A nanobody against elongation factor 1-beta

The target was elongation factor 1-beta from Thermoprotei, a nucleotide exchange factor in protein synthesis. The site lay mostly on its beta strands and took in neighbouring loops.

Target sequence: MVAMGRVVAIVRVLPEDVETPPERIIDAIKRSLPPETYEVLKTRVEPVAFGINAVYVWIAMPEDIEGGTSDLERRLTEAPGVSQIDVVSVSRLIE

Starting nanobody: QLQLVESGGGLVQPGGSLRLSCEASGFISSIDVSGWYRQAPGKQRELVAYILINGNANYADSVKGRFTISRDNAKNTVYLQMNSLRPEDTAIYYCAKLVGSGSSPLKLYWGKGTPVTVSS

This is the structural model for those sequences.
């Protein structure tokens, strides 16, 4: 049995409250993801509008995970301080 | 293209009320933050209020308690109820929407503006 590779999901995340610093959102995301399944590789903060900072998160996950990004999306939506998310792209991780 | 059409501006006496509407036409997205900015003559455009797709709202300190932002997702319309209006609320009011879905970048769209005059 050959172990399946990983993919990187890029997810953009909007906060519930502009007063929450992006670093707290990032920390909440990391605490919301089981480390045996998901690895946060990179984050980027982008000011967008209304005083809101969008947070982009690069997350490695198993290519063969059942349901694709569905579990990831649920966990990110449930993370404290997160209001809206969407998956920007999913691509194979070259390691 | 997303297009935004504001309505409901006009001339009103101090203490009066107006209700602004912003109807969007075009595609609907999974990310949607909508709001109102205003610009008085000779001043910079300033944020008035915004509302998230789930209905959570945020207001500038100068309008808290007097203005209420709301949305009707079925009509793709955002409202600004402006009560207890003051002469310093006189401005052109602009609807704005931040939208995006999937690989599409987040974009900020603007309406043409609707003038509000509060005359003492």
């Amino acid at each position: 049995m050959v172990a399946m590779g990983r993919v990187v999901a890029i997810v953009r995340v909007l906060p519930e409250d502009v007063e929450t610093p992006p670093e707290r959102i990032i920390d909440a995301i990391k605490r919301s993801l089981p480390p045996e399944t998901y690895e946060v590789l990179k984050t980027r903060v982008e000011p967008v509008a209304f005083g809101i900072n969008a947070v982009y998160v690069w997350i490695a996950m198993p290519e063969d995970i059942e349901g694709g990004t569905s579990d990831l999306e649920r966990r990110l939506t449930e993370a404290p301080g997160v209001s809206q998310i969407d998956v920007v792209s999913v691509s194979r991780l070259i390691e | 293209q997303l297009q935004l059409v504001e309505s409901g501006g006009g001339l009103v006496q101090p203490g009066g009320s107006l209700r602004l509407s912003c109807e969007a036409s075009g595609f609907i997205s999974s990310i949607d933050v909508s709001g109102w900015y205003r610009q008085a003559p000779g001043k910079q455009r300033e944020l008035v209020a915004y509302i998230l797709i789930n209905g959570n709202a945020n207001y500038a300190d100068s309008v808290k308690g007097r203005f209420t932002i709301s949305r009707d997702n079925a009509k793709n319309t955002v409202y600004l109820q402006m009560n207890s209006l003051r002469p310093e609320d006189t401005a052109i009011y602009y609807c704005a929407k931040l939208v995006g879905s999937g690989s599409s970048p987040l974009k900020l769209y603007w309406g043409k503006g609707t003038p509000v005059t509060v005359s003492s």

Numbering runs sequentially along each chain and follows no antibody scheme. All structures and changes in binding were computed, not measured.

At the start, target F50 sat among binder V33, Y37, L47, Y50, A96, L98 and L108. The binder's CDR1 met the target's Q84 to D86 strand, CDR2 reached target E16 and V18, and CDR3 ran across target R12, V48 and V88. Each round was compared with the reference, the best design up to that point.

Round 1 made the CDR2 swaps I53L/N56H, which were predicted to strengthen binding. Leucine rested against target Q84 as isoleucine had, while histidine packed against target E16, which asparagine had only grazed. The ring may offer that glutamate a broader surface, although neither swap was tested alone. Both were carried into the new reference.

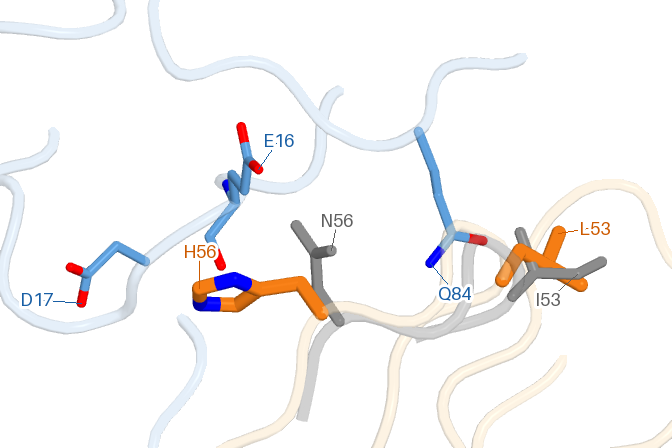
I53L/N56H beside target E16, D17 and Q84, with old side chains gray, new ones orange and target residues blue. Dashes in these pictures mark polar contacts in a single prediction; the text counts only contacts that most of the models share.

In round 2, Y50W in CDR2 was predicted to be harmful. The binder's tyrosine had lain against target V18, F50 and I52; tryptophan kept V18 and F50 but lost I52. The larger ring probably fitted this hydrophobic patch less well, and tyrosine stayed.

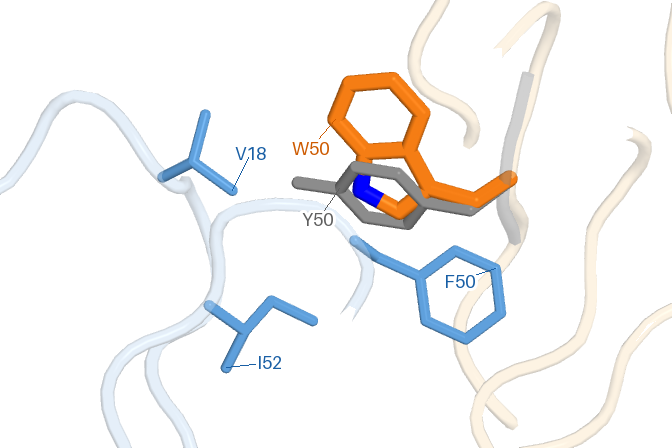
Y50W with target V18, F50 and I52.

Round 3 tried Y50F, with no appreciable change in predicted binding. Phenylalanine preserved the packing with target V18, F50 and I52, suggesting that the six-membered ring did the work and the hydroxyl added little. The reference was kept.

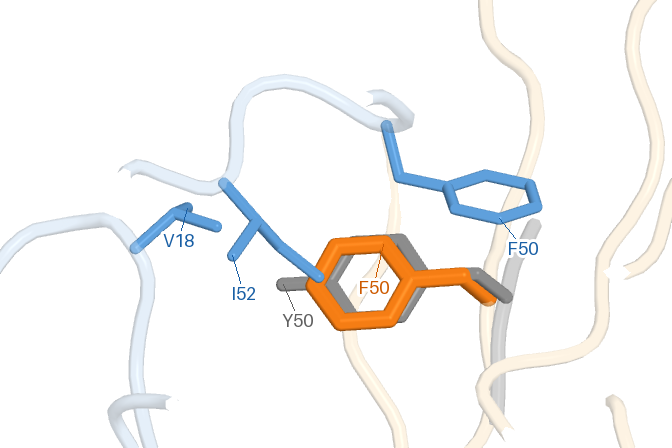
Y50F with target V18, F50 and I52.

Round 4 brought L106N/L108A to CDR3 and was predicted to weaken binding greatly. Binder L106 had packed against target R12 and V48; asparagine kept V48 and hydrogen bonded to target R12 and Y56. Binder L108 had covered target A49 and F50, whereas alanine scarcely reached A49. Other contacts went too, including the bond from binder D32's backbone to target Q84. The new polar bonds apparently could not replace the leucines' hydrophobic bulk, and the pair was dropped.

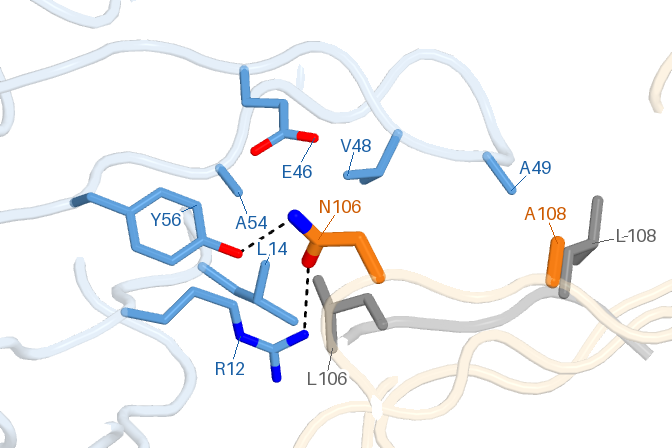
L106N/L108A among target R12, V48, A49 and Y56.

The CDR3 swap S103R, in round 5, was predicted to be harmless. Serine had made a backbone-to-backbone hydrogen bond with target V88, while arginine only brushed V88 and S89. That bond therefore seemed dispensable, but arginine brought no advantage and was not adopted.

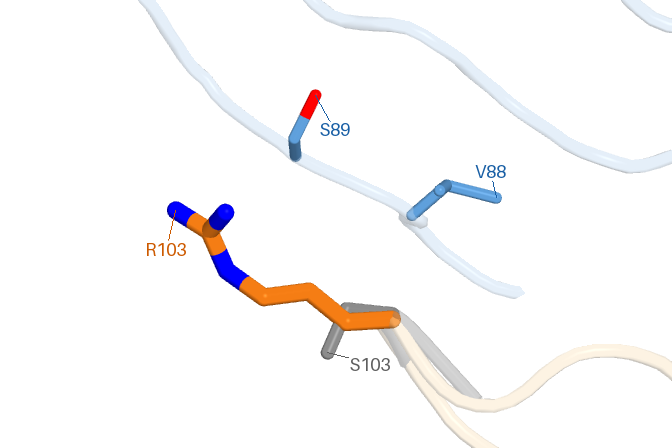
S103R near target V88 and S89.

Round 6 combined L53Y/P105E, in CDR2 and CDR3, and predicted binding weakened. Tyrosine made only glancing contact with target Q84, where leucine had packed, and glutamate remained as marginal to target R12 as proline had been. Binder I31 also came off Q84, and binder G102 lost its backbone bonds to target R12 and D86. A looser seat on the strands may explain the result. Neither swap was kept.

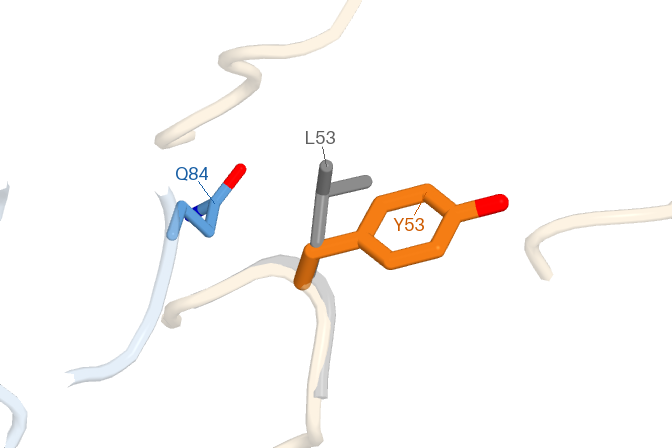
L53Y beside target Q84.

In round 7, the CDR3 pair K97E/G102W was predicted to be very harmful. Binder K97 had been at the fringe of target F50, and glutamate found no steady contact. Tryptophan lay against target V87 but gave up glycine's backbone bonds to target R12 and D86, perhaps because that close approach needs glycine's flexibility. Binder S30 lost its bond to D86, and binder I31 and L53 left target Q84. The charge reversal could also have contributed, and both swaps were discarded.

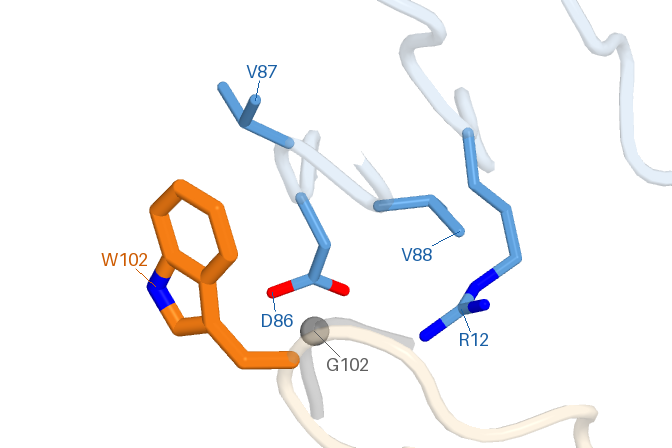
G102W with target R12, D86, V87 and V88.

Round 8 introduced S34F in CDR1, which was predicted to be helpful. The contacts did not explain why: phenylalanine, like serine, only skimmed target F50, and binder S30 merely went from hydrogen bonding with target D86 to packing against it. The ring might have braced neighbouring binder residues, but that is conjecture. S34F joined I53L/N56H in the reference.

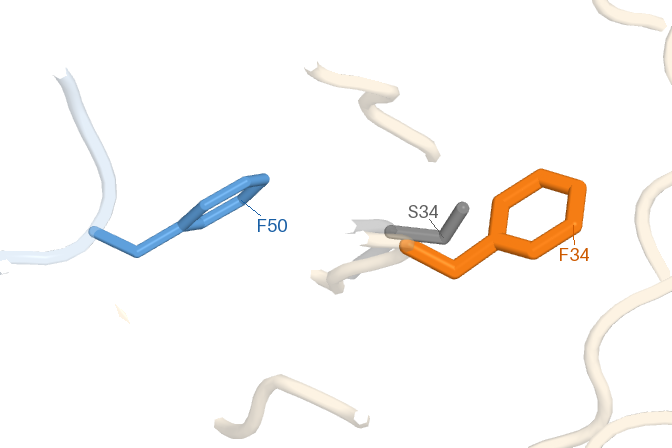
S34F near target F50.

For round 9, L98H in CDR3 was predicted to weaken binding sharply. Histidine retained leucine's packing with target V48, A49 and F50 and even added a hydrogen bond to the A49 backbone, but binder L108 lost its hold on F50. Burying a polar ring in this greasy patch probably cost more than the bond returned. Leucine remained.

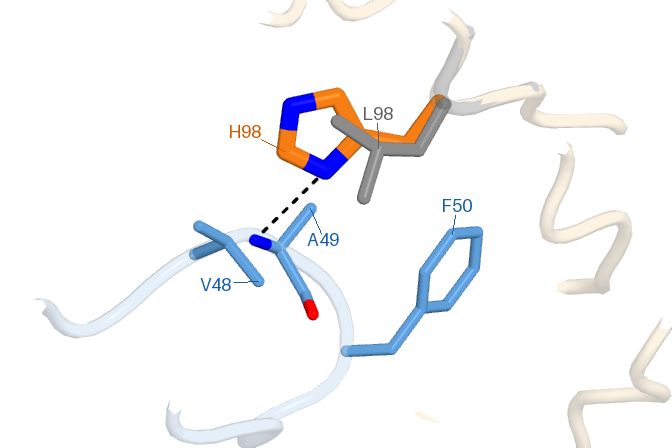
L98H against target V48, A49 and F50.

Round 10 paired G35D/Y50W, in CDR1 and CDR2, and was predicted to be severely harmful. The variant could not be placed reliably on the target, so its contacts were unknown. Binder G35 had been just within reach of target F50, and a charge near that ring may have compounded the penalty seen for tryptophan alone. The reference stood.

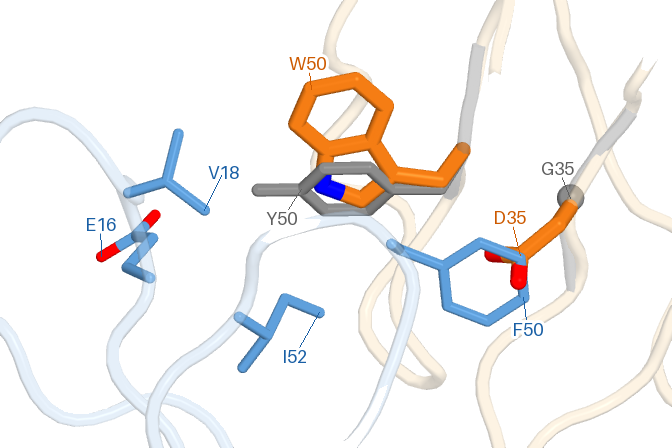
G35D/Y50W laid onto the earlier design's pose, with target E16, V18, F50 and I52.

Round 11 put G100K/L106E into CDR3, and predicted binding fell steeply. Lysine formed a salt bridge with target D86, which glycine had hardly contacted. Glutamate formed one with target R12 and hydrogen bonded to target Y56, but lacked leucine's packing on target V48; binder L98 also slipped off target F50. Charged groups pay to shed water, and these bridges may not have covered the cost. As in round 4, a rejected pair had made position 106 polar.

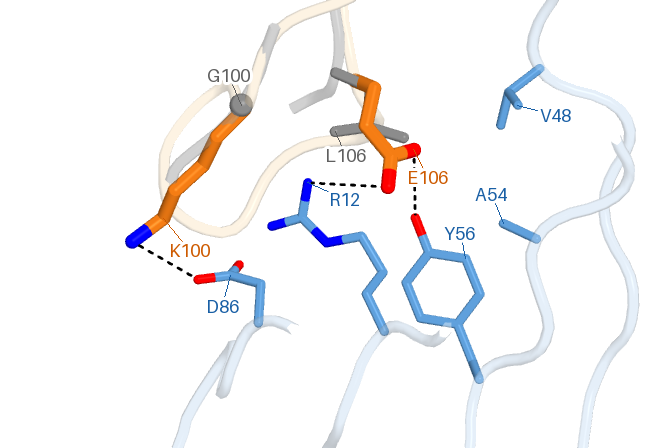
G100K/L106E among target R12, V48, Y56 and D86.

In round 12, D32L in CDR1 was predicted to do great harm. Leucine packed against target L14 and Q84, but the backbone bond from position 32 to Q84 disappeared. Binder I31 lost those same packing partners, and binder S30 left target D86. The leucine seemed to unseat its own loop, so aspartate was retained.

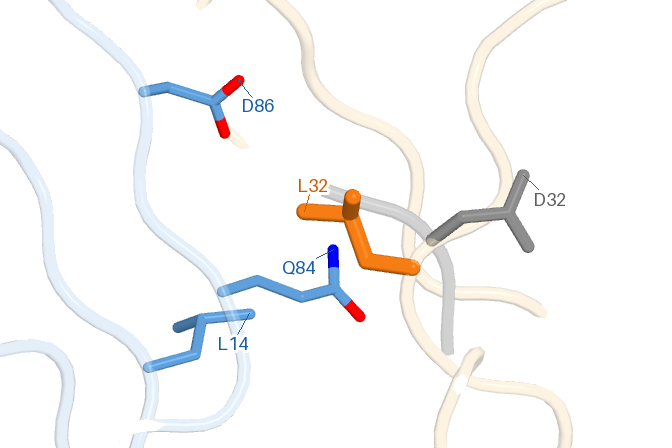
D32L with target L14, Q84 and D86.

Round 13 tested L53S/G102F, in CDR2 and CDR3, which was predicted to weaken binding. Serine exchanged packing against target Q84 for a hydrogen bond. Phenylalanine settled on target V88 and S89 and, like tryptophan earlier, forfeited glycine's backbone bonds to target R12 and D86. Binder S101 picked up a backbone bond to R12, while binder L98 lost target F50. Bulk at 102 may again have shifted the loop, though its effect was not isolated. The pair was set aside.

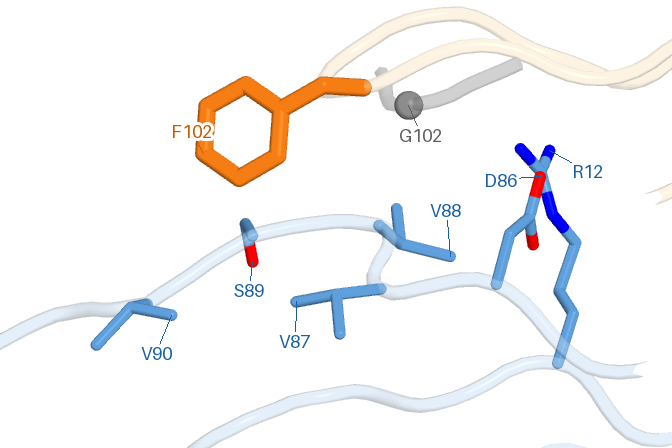
G102F with target R12, D86, V88 and S89.

With S30F/D32L in CDR1, round 14 was predicted to be very harmful. Position 30 moved from target D86 to Q84, and leucine touched target L14 without the old backbone bond to Q84. Binder I31 lost target L14, Q84 and I85. Phenylalanine thus failed to rescue D32L, and displacement of I31 again looked a likely cause. Neither swap went forward.

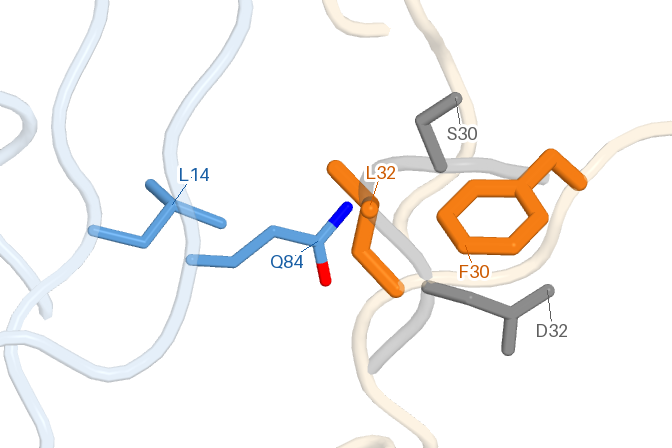
S30F/D32L with target L14 and Q84, the old binder laid onto the new pose.

Round 15 made S101G/P105E in CDR3 and was predicted to be harmless. Both positions stayed peripheral, 101 near target R12 and D86 and 105 near R12. Binder I31 gained packing with R12, while binder G102 lost its bond to it, binder S30 left D86 and binder L98 left target F50. Such losses were evidently not always costly. The result also hinted that L53Y had been the trouble in round 6. The reference was unchanged.

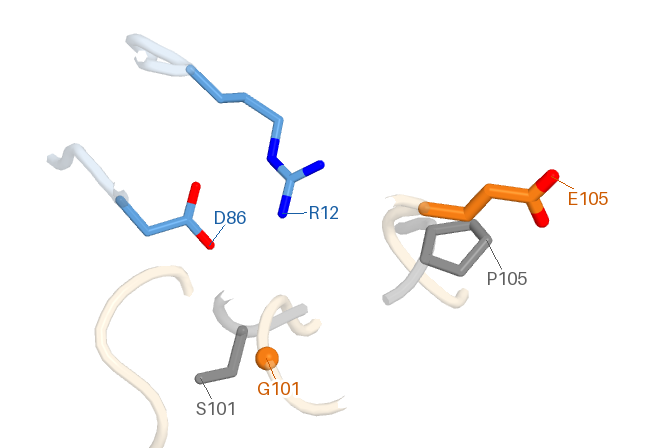
S101G/P105E near target R12 and D86.

In round 16, the CDR2 swap L52R was predicted to weaken binding. Arginine kept leucine's packing against target E16 and added hydrogen bonds to target S83 and the backbone of target P15 and E16. However, binder L53 came off target Q84, and binder H56 traded its bond to the E16 backbone for one to the side chain. Arginine may have made its contacts at its neighbours' expense, and it was not kept.

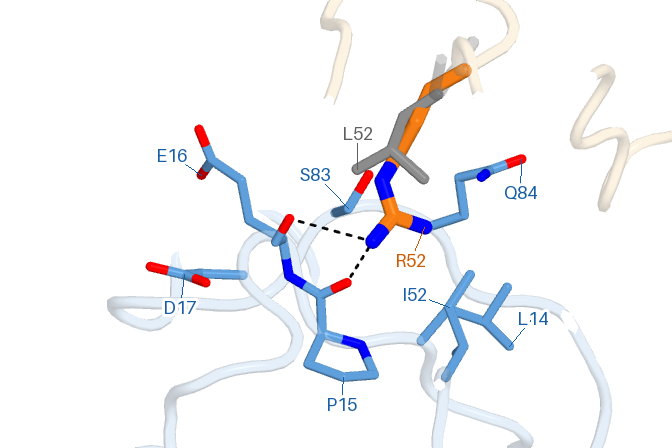
L52R among target P15, E16, S83 and Q84.

The best design overall carried S34F/I53L/N56H. It was predicted to bind more strongly than the starting nanobody, with a confidently modelled interface.

Final sequence: QLQLVESGGGLVQPGGSLRLSCEASGFISSIDVFGWYRQAPGKQRELVAYILLNGHANYADSVKGRFTISRDNAKNTVYLQMNSLRPEDTAIYYCAKLVGSGSSPLKLYWGKGTPVTVSS

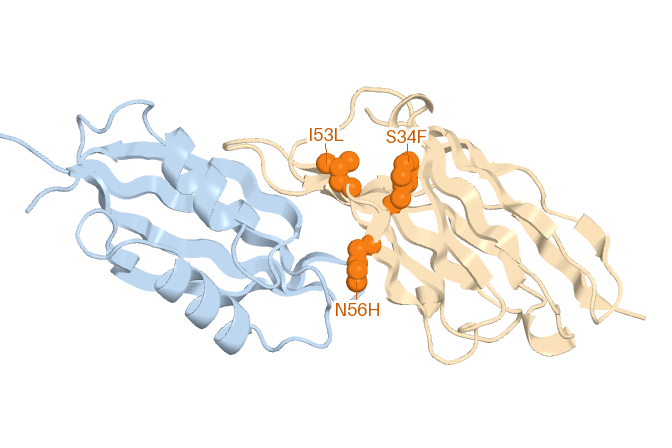
The whole final complex, with the target pale blue, the binder pale orange and the S34F/I53L/N56H side chains as orange spheres.

The predictions favored a hydrophobic enclosure for the target's V48 to I52 stretch, built from binder V33, Y37, L47, Y50, A96, L98, L106 and L108. Binder position 50 suited tyrosine or phenylalanine, 98 preferred leucine to histidine, and 34 preferred phenylalanine to serine. Along the target's Q84 to D86 strand, they favored an undisturbed binder I31 and D32. Paired swaps also supported, less directly, leucines at binder 53, 106 and 108, histidine at 56 against target E16, and glycine at 102 with its backbone against target D86. Binder 101, 103 and 105 appeared more tolerant.

The predictions argued against polar or charged side chains in the enclosure, tryptophan at binder 50, leucine at 32, arginine at 52 and probably large rings at 102. New hydrogen bonds and salt bridges were generally a poor trade when existing packing went with them.